The starting design was an antibody Fv modelled against a bacterial methionine–tRNA ligase, possibly a single domain of it.

Target sequence: MAADETQVDISEFARLDLRTGTVLEAAAVEGSDKLVVMKIDIGGEVRQIVASIRASYAPESLAGKKTVVLANLKKALIRGVESHGMILAAGSPEGIVLLRPESDIDSGVRIR

Starting design: VH: QVQLVQSGAEVKKPGASVKVSCKASGYDSTVYTAVWVRQAPGQGLEWMGDLNYDSGRTFYSENFKGRVTMTRDTSTSTVYMELSSLRSEDTAVYYCARQEYEDPDFEHWGQGTLVTVSS VL: DIQMTQSPSSLSASVGDRVTITCQASQDIIYELSWYQQKPGKAPKLLIYYAKQLEDGVPSRFSGSGSGQDYTLTISSLQPEDFATYYCLQSYRRPYTFGQGTKLEIK

A model of the two together, with the target as the first chain:
Amino acid sequence: MAADETQVDISEFARLDLRTGTVLEAAAVEGSDKLVVMKIDIGGEVRQIVASIRASYAPESLAGKKTVVLANLKKALIRGVESHGMILAAGSPEGIVLLRPESDIDSGVRIR
Amino acid sequence: QVQLVQSGAEVKKPGASVKVSCKASGYDSTVYTAVWVRQAPGQGLEWMGDLNYDSGRTFYSENFKGRVTMTRDTSTSTVYMELSSLRSEDTAVYYCARQEYEDPDFEHWGQGTLVTVSS
Amino acid sequence: DIQMTQSPSSLSASVGDRVTITCQASQDIIYELSWYQQKPGKAPKLLIYYAKQLEDGVPSRFSGSGSGQDYTLTISSLQPEDFATYYCLQSYRRPYTFGQGTKLEIK
């Protein structure tokens, strides 16, 4: 997705419900070389989230990882799998890199 | 494994319009970007525009000067590209491609639809 | 708009040769460059994304390199099936733009 050229107000950013999360379990999405489906604890609630990170993260390596989650994203179907939320990552020539809190922190903490 | 299937070849007169369809075979997604790329005979690839399937939002190349319209029909999981006011230089193969969820590249491509514009 | 200048426009090579194809962007595209292979009568096929990441199923003789404005596709030992036209694509800013293509022919 190309970068948006338009500036945003701080109030528009505040509409995004970004939280810390912890991956509880993960599996490959059948028929896809790039997709992982995860169960992520976002603070007393567990979300199923699909992400295109398998090229850099084996599903079995994901349990226990801290993440940054956009929690108020509309539900979607991705290759037939329901996804509710999004984890943040950056693409690079060396691979996909997940964003995570710099220090240890509880799940479900709001990000500002 | 994902196959994009496009509508068949078309022959058109100058000034007419053409509408090309594209539909994924197999499992479907509600979030992706549908991309349209054309290739004139013996020429390179040209991005025409794209459509965010989830929202219906579109982005068009200025090279078509409002002659292109991209739409989707969520009830049939089909995307469309319509090119109006056809000219002979619009003779080309028209490809749909898909920029999958969270991916920057055009991973999946349709088979292409030849549109021939002749008098 | 970002211009993609691809070179060479064509080249002749033999099976087993090492070849390189370059794309230069008119501005920094921050690794949002992909490489495609197209054979006559067929749709393009993705080879490399994020400048260097190899698409699943693509032979390891294909590699990508570069940064900023300058990117390179390398085929380390040509095989008969590699004779095709190659395109780069920047997907950093709309309008997305392809290089003009490099036709790789058998010598």

Heavy-chain CDR-H1 lay along the target's strand and loop from Ala76 to Gly80, while CDR-H3 reached Ile78, Ser52 and Lys34. Light-chain CDR-L2 covered target residues Gly91 to Gly95 and also met Lys34. Numbering is sequential along each chain, not by an antibody scheme. All structures and binding outcomes here were predictions, with no experiment behind them.

For the heavy-chain Y27D candidate, predicted binding weakened. Tyr27 in CDR-H1 had packed against target Arg79, and Asp kept that contact while adding a salt bridge. However, heavy-chain Val2 lost touch with Arg79, and heavy-chain Asp28 traded its backbone-to-backbone hydrogen bond with target Gly80 for one from its side chain. The ring may have supported the loop's shape.

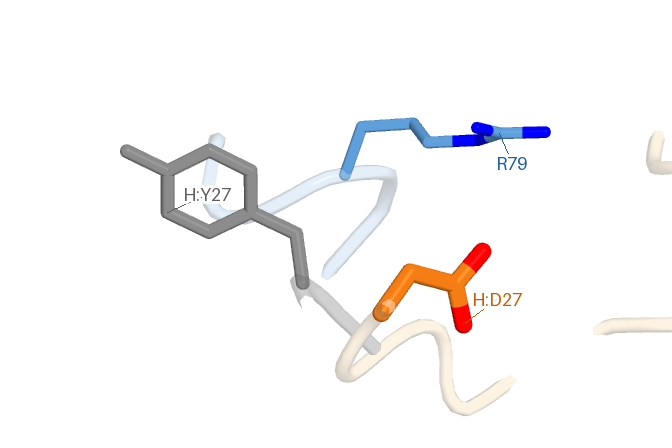
Heavy-chain Y27D beside target Arg79, with the old side chain gray, the new one orange and target residues blue. These views use one predicted model apiece and draw its polar contacts as dashes; the discussion ignores those that don't recur across predictions.

Compared with the current lead, still the starting design, heavy-chain Y101P showed a large loss of predicted affinity. Tyr101 in CDR-H3 had rested on target Ile78, and with Pro no reliable pose emerged. Proline removes the aromatic ring and constrains the backbone, either of which could have mattered.

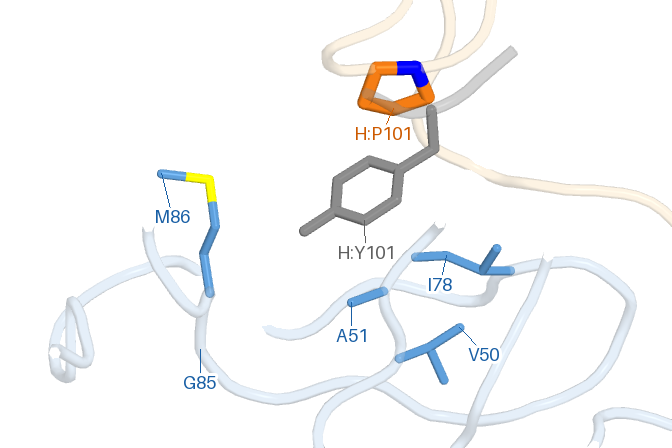
Heavy-chain Y101P with target Val50, Ile78 and Met86.

Light-chain Q53R was judged far worse in modelled binding. Gln53 in CDR-L2 had hydrogen-bonded to the backbone of target Ser92 and packed against Gly95. The Arg candidate could not be placed with confidence, suggesting that a longer, charged side chain fitted poorly so close to the target backbone.

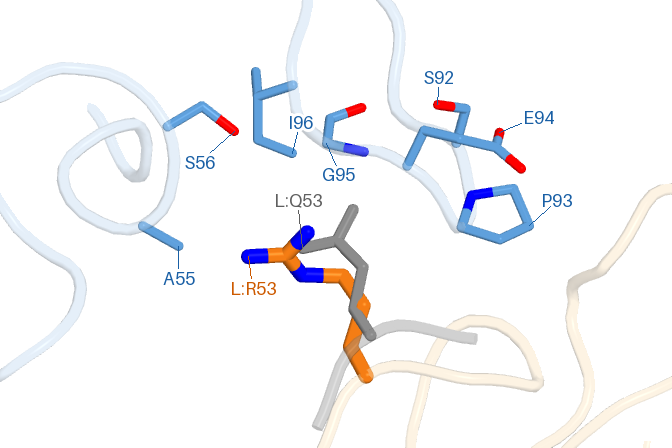
Light-chain Q53R with target Ser92, Pro93, Glu94 and Gly95.

With heavy-chain E102Q, computed binding strengthened, and this candidate became the current lead. In CDR-H3, Gln hydrogen-bonded to the backbone of target Ser52 just as Glu had, while heavy-chain Val2 lost its contact with Arg79. The contacts did not explain the gain, though a neutral amide may cost less to strip of water than a carboxylate.

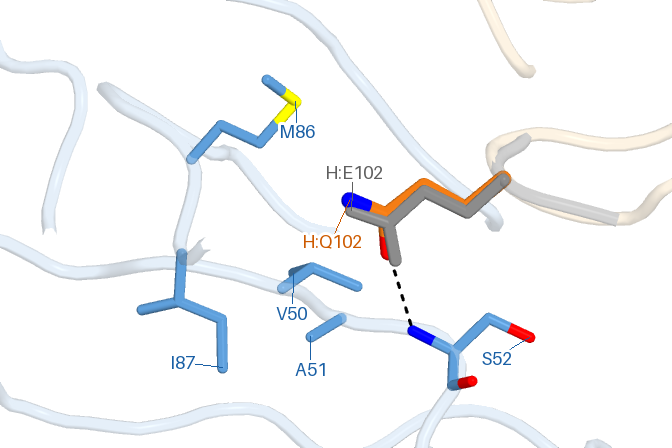
Heavy-chain E102Q with target Ala51, Ser52 and Met86.

Against that new lead, heavy-chain Q102F showed a steep drop in expected affinity. Phe packed on target Met86 but gave up the Ser52 hydrogen bond. New contacts from heavy-chain Val2 and His108 to target Arg79 did not compensate. The site apparently needed a polar partner for the backbone.

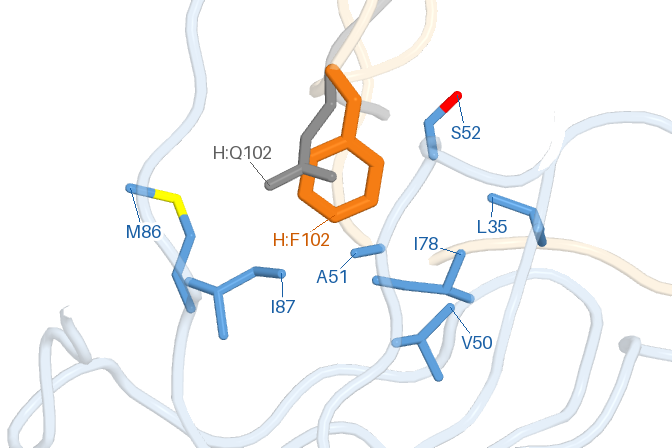
Heavy-chain Q102F with target Val50, Ser52 and Met86.

Heavy-chain Y27D, now tried alongside Gln102, was judged worse in predicted binding. Asp again added a salt bridge to target Arg79, and heavy-chain Asp28 again lost its backbone pairing with Gly80. Heavy-chain Arg98 also came close to the like-charged Arg79, and heavy-chain Asp105 lost its salt bridge to target Lys34. The new charge pair seemed not to repay these disturbances.

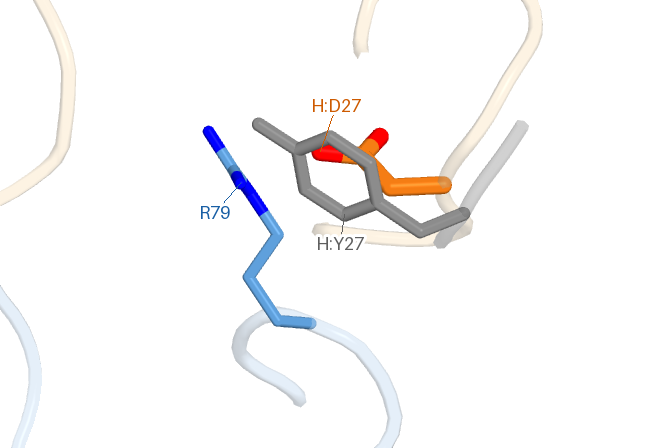
Heavy-chain Y27D beside target Arg79.

For heavy-chain Y101W, modelled binding declined. Trp kept Tyr's contact with target Ile78 and also reached Val50 and Met86. Heavy-chain Val2 regained Arg79, but light-chain Tyr50 no longer packed on target Ser92. The larger ring may have nudged the Fv out of position.

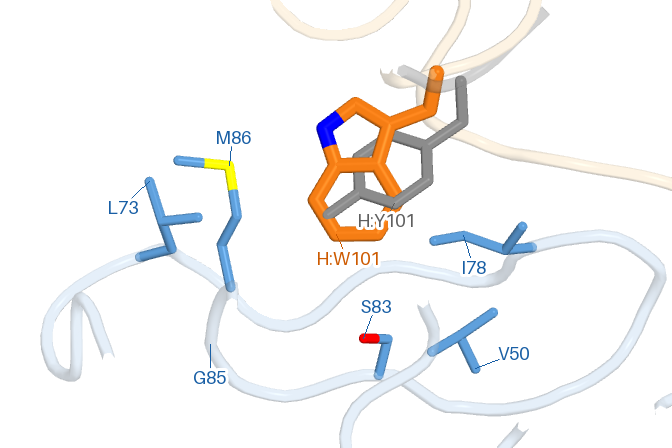
Heavy-chain Y101W with target Val50, Ile78 and Met86.

Relative to the current lead, heavy-chain D28L showed a gain in predicted affinity and was carried forward. Asp28 in CDR-H1 had paired its backbone with that of target Gly80. Leu kept this bond, added a backbone bond to Arg79 and packed against Leu77. A nonpolar side chain probably let the loop settle closer to the target.

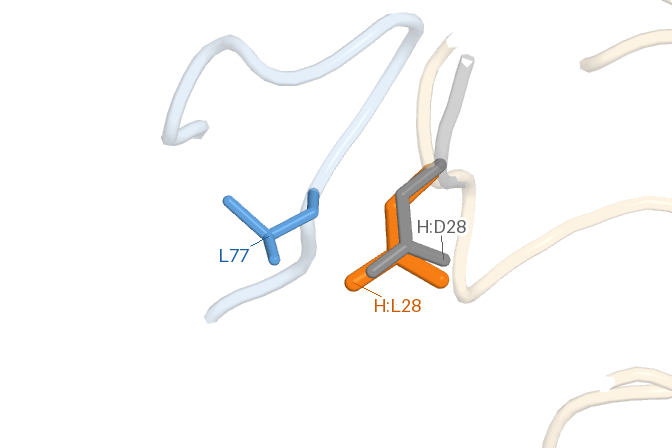
Heavy-chain D28L beside target Leu77.

Heavy-chain Y27F was judged better in computed binding and joined E102Q/D28L in the current lead. Whereas Tyr had packed on target Arg79, Phe only grazed Arg79 and Gly80. Heavy-chain Leu28 shifted its packing from Leu77 onto those residues. Together with the Asp results, this suggested that the ring served mainly to position the loop and needed no hydroxyl.

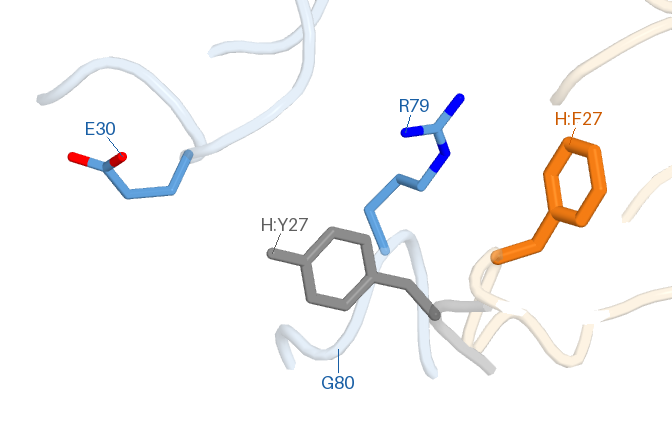
Heavy-chain Y27F with target Glu30, Arg79 and Gly80.

For heavy-chain L28D, predicted binding fell sharply. Leu28 had both packed and backbone-bonded against target Arg79 and Gly80, and restoring Asp left no dependable pose. Asp had been tolerated next to heavy-chain Tyr27, so the loop may have relied more on Leu once Phe27 was present.

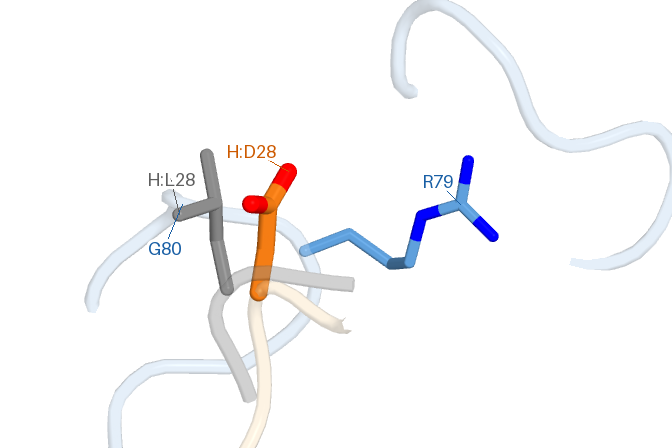
Heavy-chain L28D with target Arg79 and Gly80.

Compared with the current lead, light-chain Y50S showed a large loss of modelled affinity. Tyr50 in CDR-L2 had lain against target Gly91 and Ser92, and the Ser candidate had no convincing placement. Such small target residues leave backbone exposed, which a broad ring can probably cover far better than Ser.

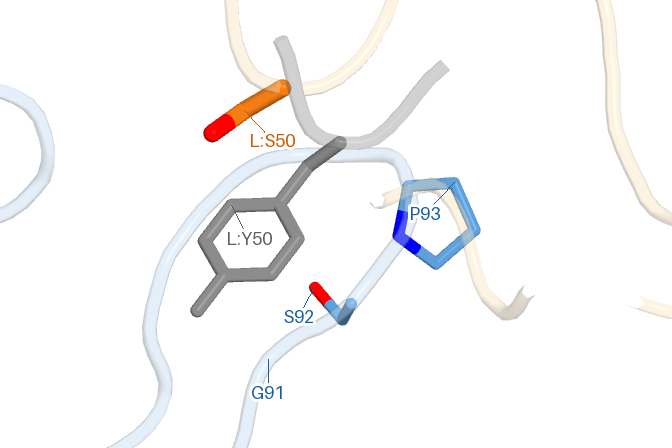
Light-chain Y50S with target Gly91, Ser92 and Pro93.

Heavy-chain S29G was judged much worse in expected binding. Ser29 in CDR-H1 had hydrogen-bonded to the backbone of target Arg79, and with Gly the pose became uncertain. Losing the hydroxyl and making the loop more flexible could both have contributed.

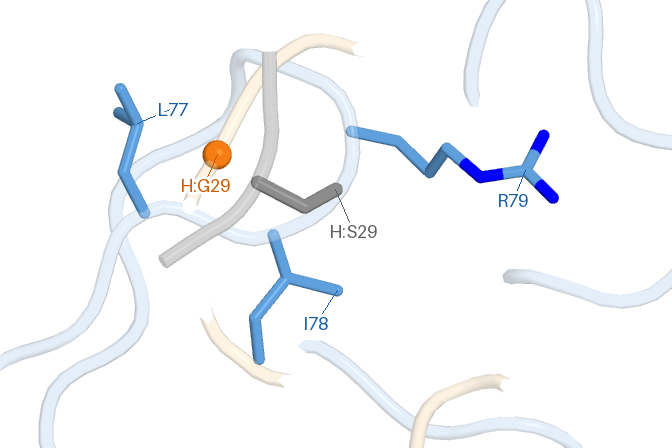
Heavy-chain S29G with target Leu77, Ile78 and Arg79.

With light-chain R93K, predicted binding held about level, and the swap was not kept. Neither Arg nor Lys at this CDR-L3 position touched the target consistently, so exchanging one positive side chain for another probably changed little.

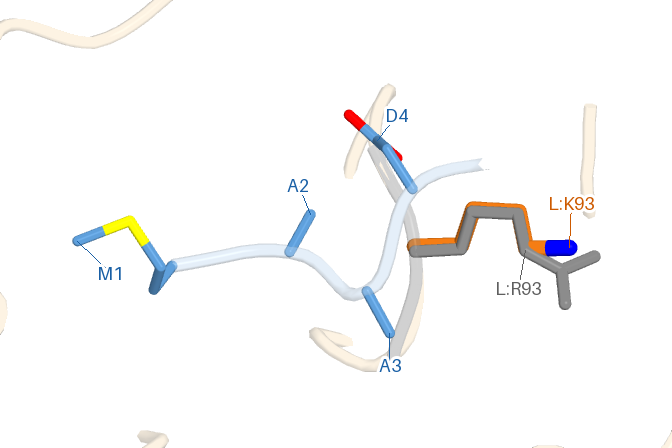
Light-chain R93K with target residues Met1 to Asp4.

Against the current lead, heavy-chain Y101M showed a severe loss of computed affinity. Tyr's packing on target Ile78 gave way to a complex that could not be modelled reliably. Taken with the Pro and Trp results, this suggested that hydrophobicity alone was insufficient and that a ring of Tyr's size fitted best.

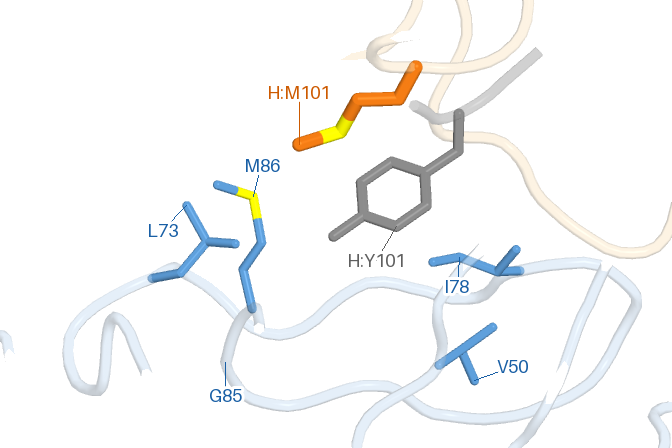
Heavy-chain Y101M laid onto the earlier design's pose, with target Val50, Ile78 and Met86.

Light-chain Y96L was judged roughly equivalent in predicted binding and was not adopted. Tyr96 in CDR-L3 had touched target Ala2 in the starting design but had no steady contact in the current lead, and Leu merely brushed Ala2. Heavy-chain Gln99 gained a hydrogen bond to the backbone of target Met1, and light-chain Arg93 packed and formed a salt bridge with target Glu5. The target's N-terminus may have been too mobile for these to count.

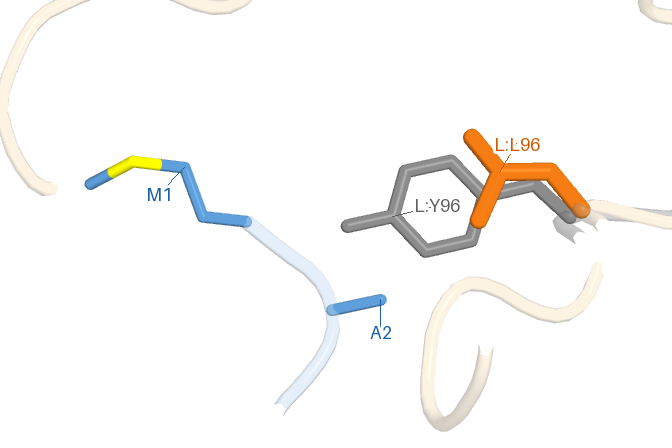
Light-chain Y96L with target Met1 and Ala2.

The best design overall carried heavy-chain Y27F/D28L/E102Q and an unchanged light chain. It was predicted to bind far better than the start, with a confidently modelled interface.

Final design: VH: QVQLVQSGAEVKKPGASVKVSCKASGFLSTVYTAVWVRQAPGQGLEWMGDLNYDSGRTFYSENFKGRVTMTRDTSTSTVYMELSSLRSEDTAVYYCARQEYQDPDFEHWGQGTLVTVSS VL: DIQMTQSPSSLSASVGDRVTITCQASQDIIYELSWYQQKPGKAPKLLIYYAKQLEDGVPSRFSGSGSGQDYTLTISSLQPEDFATYYCLQSYRRPYTFGQGTKLEIK

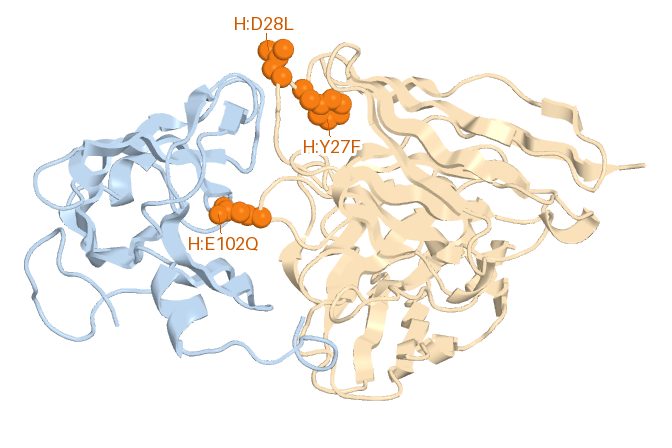
The final complex, with the target pale blue, the binder pale orange and the side chains that differ from the start as orange spheres.

The predictions favored a binder that hydrogen-bonded to this target's backbone and covered the surface nearby with well-fitting nonpolar groups. Along target Ala76 to Gly80, that meant an aromatic ring at heavy-chain 27, preferably Phe, followed by nonpolar Leu28 and the hydroxyl of Ser29. Target Ile78 was best served by heavy-chain Tyr101, and Ser52 by the neutral amide of heavy-chain Gln102. Target Gly91 and Ser92 called for the ring of light-chain Tyr50 and the amide of light-chain Gln53.

Other contacts persisted but were never tested by a swap. Heavy-chain Thr30 and Val31 lay along target Ala76 to Ile78, heavy-chain Asp105 and Glu107 and light-chain Glu55 formed salt bridges with target Lys34, and light-chain Lys52 paired with target Glu94.

The predictions disfavored acids at heavy-chain 27, 28 and 102, even where one paired with target Arg79. They also went against Gly at heavy-chain 29, Pro, Met or Trp at 101 and Phe at 102, and against Ser at light-chain 50 and Arg at 53. Extra contacts with the target's N-terminus brought no predicted benefit.